# Side chains at the interface of a minibinder and an M67 family peptidase

The target, an M67 family peptidase from the Terrabacteria group: MLAGGSDSLVIERIHLNDMVAHADAEYPNECCGLLSGSGLVAKRIHRMTNTEASPVLYVMDPREQIRVFDDIDQQGEDLIAIYHSHTHTEAYPSPTDVRLAYYPDSIYLIVSLSDRAAPVARAFRIVDSVISEVPVEVR

The starting minibinder, 71 residues long: NERRRRRMEALADNFVEWAERQEGITDPAEVRALYKEILEEYAEKHGSLSPELIEQRLAALDVVLERRANQ

Folding the sequences together gives this model.
């Protein structure tokens, strides 16, 4: 068994459901948000406003970012993942996602609503434009 | 630490992207002034983000702006 580097992102069912609900509510625009917690275990979800009202791009509201990151720090948590939705494409990073992946220490979680009856969530690391998938464990 | 520094730079990168797309602002001095204003507004409203932390955020923005200017 290989050592450590492919450990799973752990998400509670309720938070996964919340991400899907958020994506569905914003459809046909992309939604975005943050997961905070410890290690690879997500403990809180933070829905964010996508200021781009766009089906192919998200840019988080900077005032919300400042507030949410201050809260994450005050609670003694870390940023675990950044999530966004794809409204018409698979749950896989687009070239734009790779270009805008400014957080090399974060997991990127993508919720695809290309089939709205069967949402798909997949998680990735994006480091120096190299994509690697992170298994998702739902609890 | 290094992880916190990278996070501050990532937040700055997202801000630069936002400023261009939402405000049409690309001049580095104008971007910096706006980020400072937003940080100071937050600090005043919530009684948090010390002046030292604001300066660290602005320093991270300066790194990002310099990097983007060289690309």
């Amino acid at each position: 068994m290989l050592a450590g580097g492919s450990d799973s992102l752990v998400i509670e069912r309720i938070h996964l459901n919340d991400m899907v609900a958020h994506a569905d509510a914003e459809y046909p625009n992309e939604c975005c948000g943050l997961l905070s917690g410890s290690g690879l275990v997500a403990k809180r979800i933070h829905r964010m406003t996508n200021t781009e009202a766009s089906p192919v791009l998200y840019v988080m509201d900077p005032r919300e970012q400042i507030r949410v990151f201050d809260d994450i720090d005050q609670q003694g948590e870390d940023l675990i993942a950044i999530y966004h939705s794809h409204t018409h494409t698979e749950a896989y990073p687009s070239p734009t996602d790779v270009r805008l992946a400014y957080y090399p220490d974060s997991i990127y979680l993508i919720v695809s609503l290309s089939d709205r009856a069967a949402p798909v969530a997949r998680a990735f690391r994006i480091v120096d434009s190299v994509i690697s998938e992170v298994p998702v464990e739902v609890r | 630490n290094e992880r916190r520094r990278r996070r501050m730079e990532a937040l700055a990168d997202n801000f630069v992207e936002w400023a261009e797309r939402q405000e049409g602002i690309t001049d580095p001095a104008e971007v910096r002034a706006l980020y400072k204003e937003i940080l100071e507004e937050y600090a005043e409203k919530h009684g948090s983000l010390s002046p030292e932390l604001i300066e660290q955020r602005l320093a991270a923005l300066d790194v990002v702006l310099e990097r983007r200017a060289n690309q």

The site centers on a target helix running from P62 to Q74, flanked by T51, E52, L57 and V59 and by the stretch from R99 to D105. The structures, and whether binding rises or falls, come from computation that no measurement has confirmed.

Each round applies a few swaps to the reference, the best design so far. Swaps always name binder residues.

## Helix 1 and helix 2

Q: True or false: in round 1, R3Q/W18E/R21H changes predicted binding very little.

A: False; predicted binding deteriorates sharply, and the starting design remains the reference. In helix 1, W18 lies against target T51, V59 and P62. E18 still reaches them and hydrogen-bonds to T51, but trades a broad ring for a negative charge near target E52, a plausible penalty. H21 hydrogen-bonds to E52 but loses target L57, while Q3 keeps touching target D105.

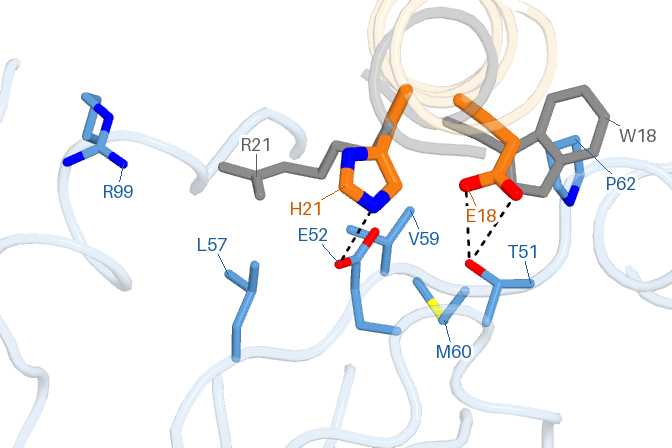
W18E and R21H near target T51, E52, V59 and P62, with old side chains gray, new ones orange and target residues blue. In every panel, a dashed line is a polar contact in that particular model; the description keeps to bonds found in a majority of the models.

Q: Would one expect the round 2 variant, R6K/R7F/D13I, to bind less well than the reference?

A: No, comparable binding is predicted, and the reference stays. Helix 1 gives up its salt bridges from R6 to target D105 and from R7 to target D73. Instead, K6 meets target P104 and F7 rests against target L79 and Y103, so nonpolar contact may compensate. I13 touches target Y102, as D13 does.

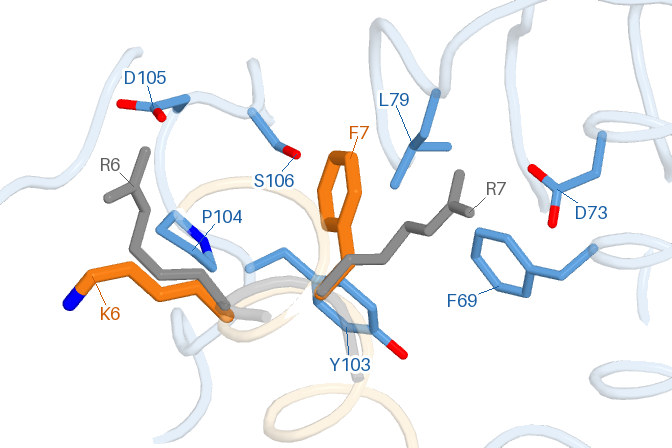
R7F and R6K with target D73, L79, Y103, P104 and D105.

Q: Should round 3's R3A/L39Q/Y42N be avoided?

A: Not necessarily; it is predicted to be neutral, though it is not adopted. In helix 2, N42 preserves the tyrosine's hydrogen bond to target D70 and its contacts with target I66 and R67, which may explain the tolerance. Q39 still meets I66, while A3 only grazes target D105.

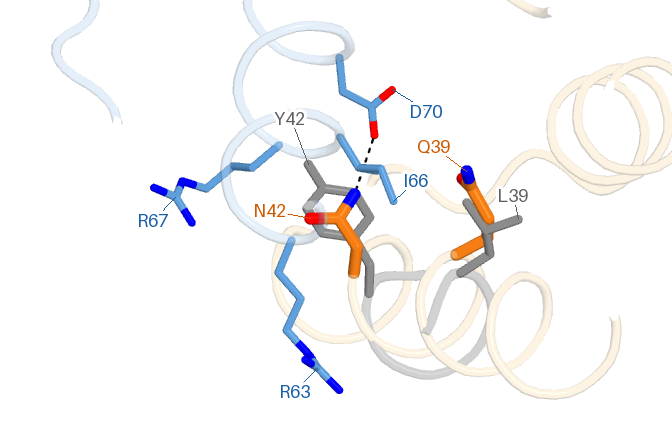
Y42N and L39Q beside target I66, R67 and D70.

Q: Would you keep or drop round 4's D13G/R21V?

A: Drop it; predicted binding suffers. G13 loses target Y102, and the short V21 touches target E52 but no longer L57. Glycine also tends to loosen helices, so either lost contact or lost rigidity could be responsible.

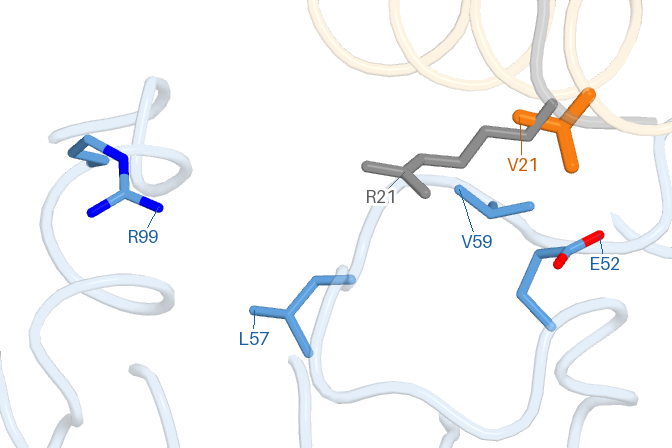
R21V near target E52, L57 and R99.

Q: Could round 5's A10G/E17K give a tighter hold on the target?

A: No, the predicted hold stays similar, and the reference is unchanged. A10 touches target Y102 and Y103, whereas G10 makes a backbone hydrogen bond to Y103. K17 gives up contact with target L100 and a hydrogen bond to Y102, meeting target V59 instead. Gains and losses may cancel.

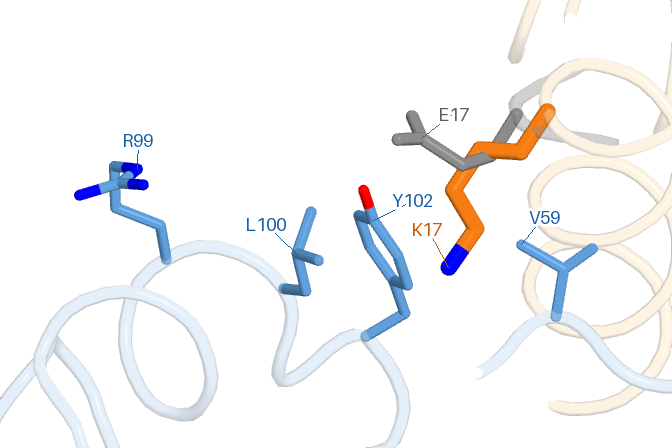
E17K among target V59, L100 and Y102.

## The loop after helix 2 and the front of helix 1

Q: Is round 6's Y42L/L49F worth synthesizing if my goal is tighter binding?

A: Likely so; predicted binding improves, and this becomes the reference. In the loop, L49 only brushes target I66 and D70, while the larger F49 settles against D70. L42 forfeits the tyrosine's hydrogen bond to D70 and lies against target R63 and I66. Fuller coverage of the target helix may help, though neither swap is tested alone.

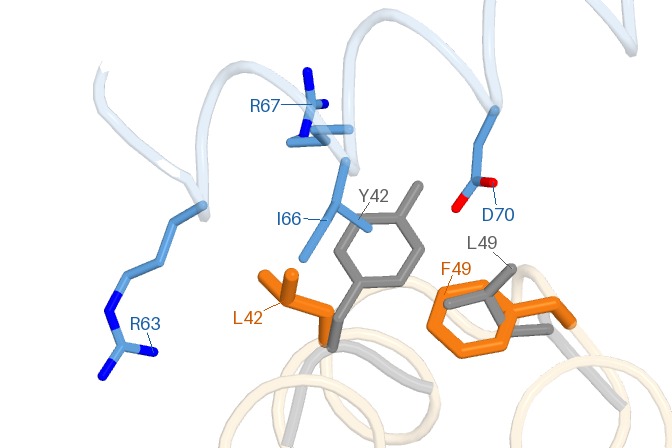
Y42L and L49F along target R63, I66, R67 and D70.

Q: True or false: round 7's R6L/R7V changes predicted binding very little.

A: False; predicted binding falls steeply, so the swaps are discarded. The salt bridges to target D105 and D73 vanish. L6 hardly reaches D105, and V7 retains target F69 but loses L79 and Y103. Round 2 tolerates losing the same bridges, which suggests the trouble is having so little contact to replace them.

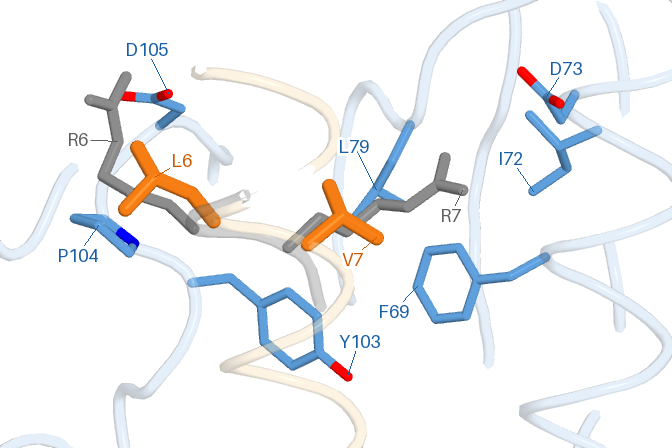
R7V and R6L facing target F69, D73, L79, Y103 and D105.

Q: Would one expect weaker binding from round 8's R6H/N14S?

A: No, similar binding is expected, and the reference stands. H6 replaces the salt bridge to target D105 with a hydrogen bond and also touches target P104. In mid-helix, N14 hydrogen-bonds to the backbone of target M60, whereas S14 bonds to target Q65. Both positions keep a polar partner, which may suffice.

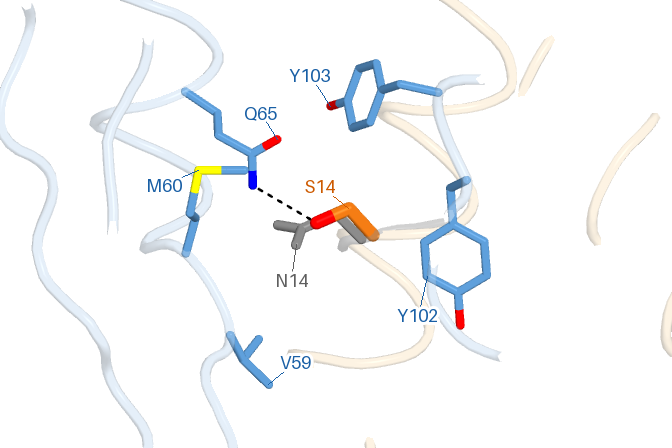
N14S near target M60, Q65 and Y103.

Q: Should round 9's D13N/E41I/F49L be avoided?

A: Yes, predicted binding drops a long way. I41 in helix 2 cannot form the salt bridge that E41 makes with target R63, and L49 loses the ring's contact with target D70. N13 still touches target Y102, so the losses along the target helix are the likelier cause.

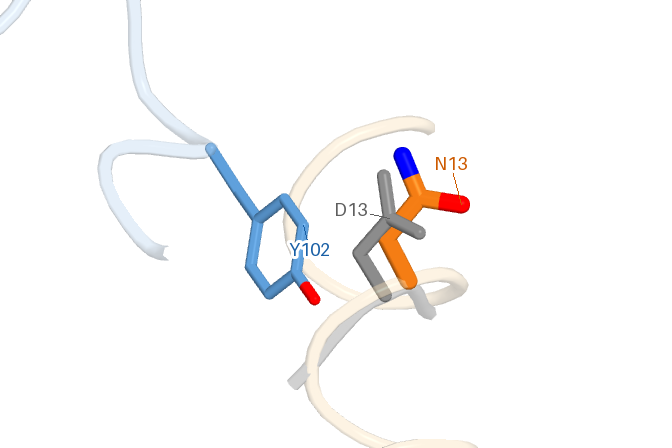
D13N beside target Y102.

## Contacts across the three helices

Q: Would you keep or drop round 10's R21T/I38W/R57K?

A: Drop it; modelled binding weakens. T21 loses target L57 and the salt bridge R21 makes with target E52 in this reference. In helix 3, binder K57 fails to maintain the arginine's bridge to target D70. W38 adds target P62 to the R63 contact of I38, apparently too little to compensate.

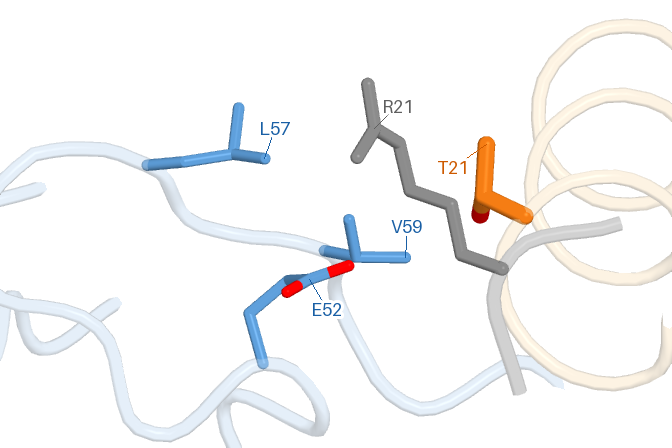
R21T near target E52, L57 and V59.

Q: Could round 11's E17R/L53V/R68Y tighten the hold?

A: No, a looser hold is predicted, so it is set aside. Binder E17 and R68 both hydrogen-bond to target Y102, and both bonds disappear, with R17 touching target L100 instead. V53 loses a faint contact with target D70, and binder R57 loses its bridge there. Which loss matters is unclear.

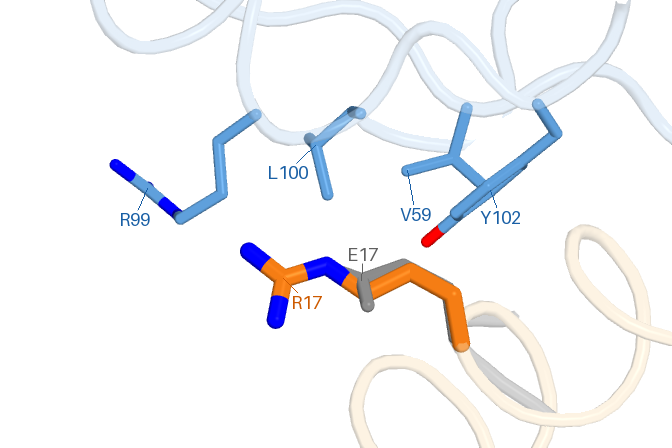
E17R among target R99, L100 and Y102.

Q: Is round 12's A10G/I38M/L42Y worth synthesizing for tighter binding?

A: Probably; computed binding improves, making this the new reference. The restored Y42 spans target I66, R67 and D70 and hydrogen-bonds to D70, now with F49 also present. The flexible M38 reaches target P62 as well as R63. G10 and binder L11 make backbone hydrogen bonds to target Y103, perhaps because glycine allows a closer approach. Still, A10G is part of a neutral pair in round 5, and the credit belongs to the combination.

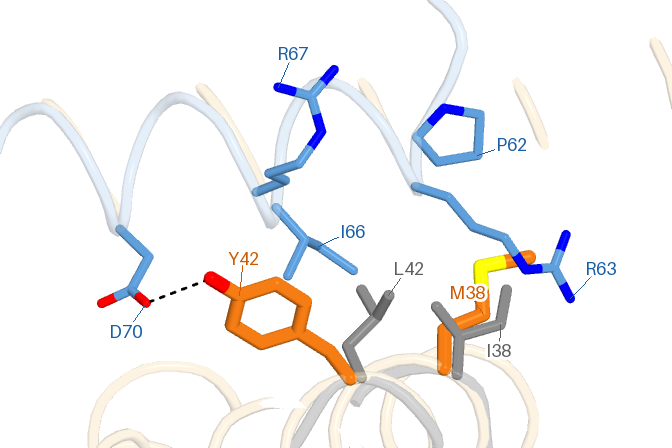
L42Y and I38M against target P62, R63, I66, R67 and D70.

Q: True or false: round 13's R7W/W18V/Y35S changes predicted binding very little.

A: False; predicted binding declines, and the swaps are not kept. W7 touches target F69, I72, D73 and L79 but sacrifices salt bridges to D73 and D78. V18 no longer reaches target T51, and S35 in helix 2 loses target I66. Shrinking two aromatic side chains may cost more than the new ring supplies.

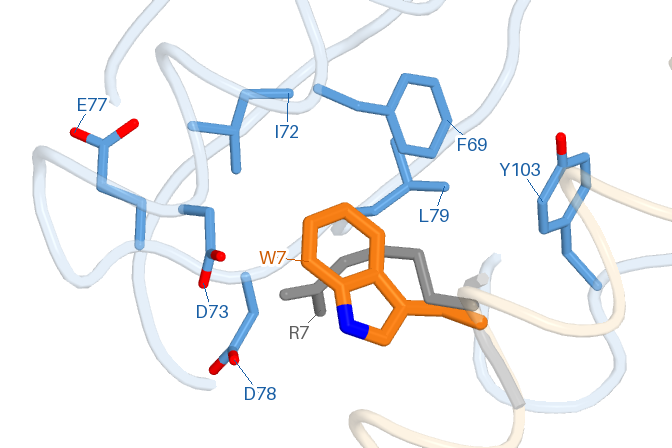
R7W with target F69, I72, D73, D78 and L79.

## Around target T51, Y102 and F69

Q: Would one expect round 14's Q22K/R68L to bind less well?

A: No, comparable binding is predicted, leaving the reference in place. K22 keeps the glutamine's hydrogen bond to the backbone of target T51 and turns its bond with target E52 into a salt bridge. L68 loses the hydrogen bond to target Y102, which is either dispensable or offset.

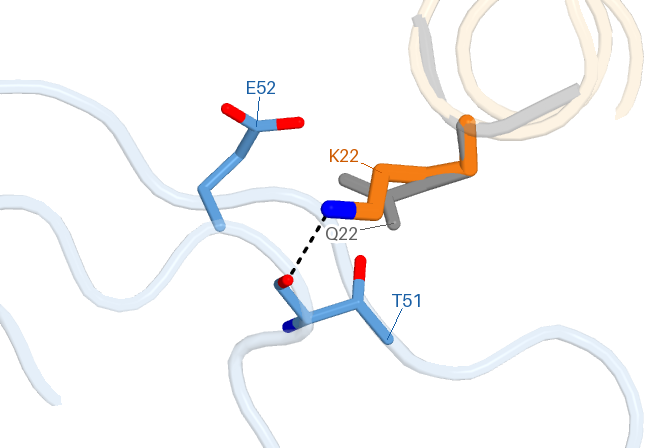
Q22K beside target T51 and E52.

Q: Should round 15's E17L/W18Y/R68L be avoided?

A: Not necessarily; it is neutral in the prediction and is not carried forward. Y18 loses target V59 but still covers T51 and P62, while L17 lies against V59 and target L100. The hydrogen bonds from positions 17 and 68 to target Y102 both go, so their loss alone seems insufficient to explain round 11.

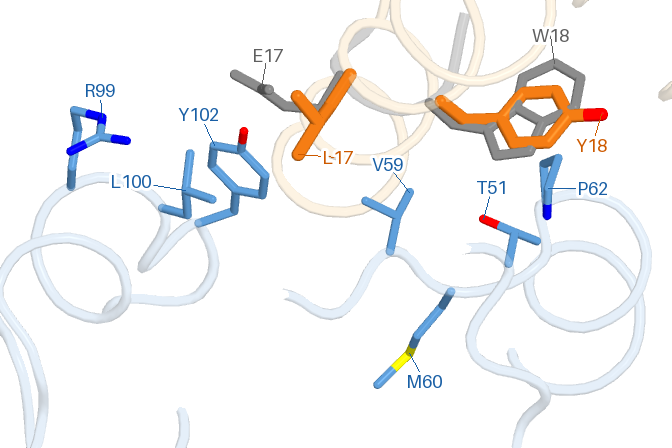
W18Y and E17L near target T51, V59, P62, L100 and Y102.

Q: Would you keep or drop round 16's V16A/W18Y?

A: Either way; predicted binding hardly shifts, and the reference stays. Neither valine nor alanine at position 16 makes lasting contact with the target. Y18 again covers target T51 and P62, now without L17 to meet V59, suggesting that tyrosine's ring is an adequate substitute for tryptophan's.

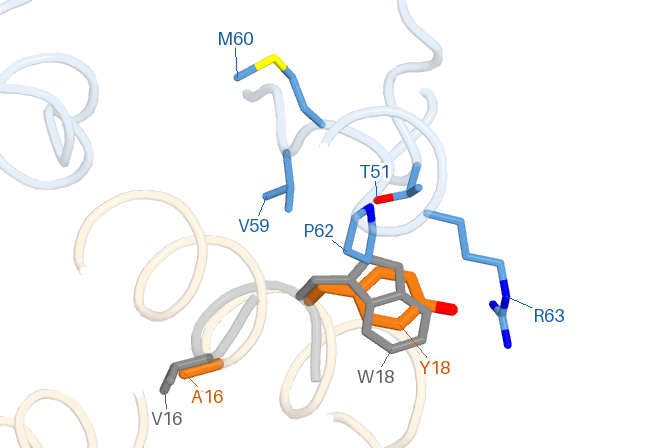
W18Y and V16A with target T51, V59 and P62.

Q: Could round 17's L11V/E41V/Y42Q give a tighter hold?

A: No, the modelled hold loosens, and the variant is dropped. V11 keeps target F69 and the backbone bond to target Y103 but loses Q65. V41 removes the salt bridge to target R63, echoing round 9. Q42 touches only R63, abandoning target I66, R67 and D70. A thinner grip on the target helix is a plausible reason.

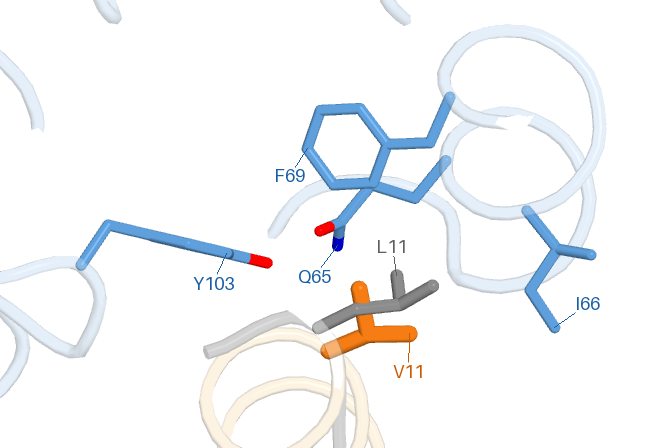
L11V near target Q65, F69 and Y103.

## What this target wants

The best design comes from round 12. It differs from the start by A10G/I38M/L49F and is predicted to bind better, with a confidently modelled interface.

Its sequence: NERRRRRMEGLADNFVEWAERQEGITDPAEVRALYKEMLEEYAEKHGSFSPELIEQRLAALDVVLERRANQ

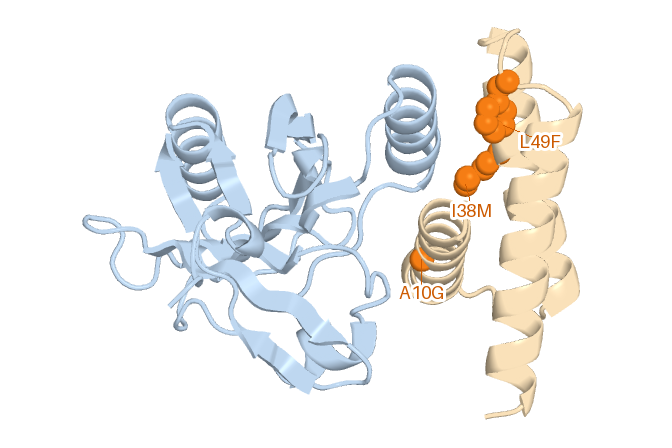
The final complex, with the target pale blue, the binder pale orange and side chains that differ from the start as orange spheres.

Because the swaps come in groups, preferences at single positions are inferences. Along binder helix 1, the predictions favor an aromatic ring at 18, tryptophan or tyrosine, over target T51 and P62, and a long arginine at 21 reaching target E52 and L57. Position 7 suits arginine, which pairs with target D73 and D78 while touching F69 and L79, though phenylalanine is tolerated. Position 6 accepts arginine, lysine or histidine near target P104 and D105, and G10 and L11 meet target Y103.

Against the target helix, the predictions favor M38 at P62 and R63, an acidic E41 paired with R63, and F49 against D70. Position 42 does best as tyrosine, and its other tolerated residues also keep contact with target I66.

The predictions argue against acidic or small side chains at 18, shorter ones at 21, nonpolar ones at 41, and short nonpolar ones at 6 and 7 together.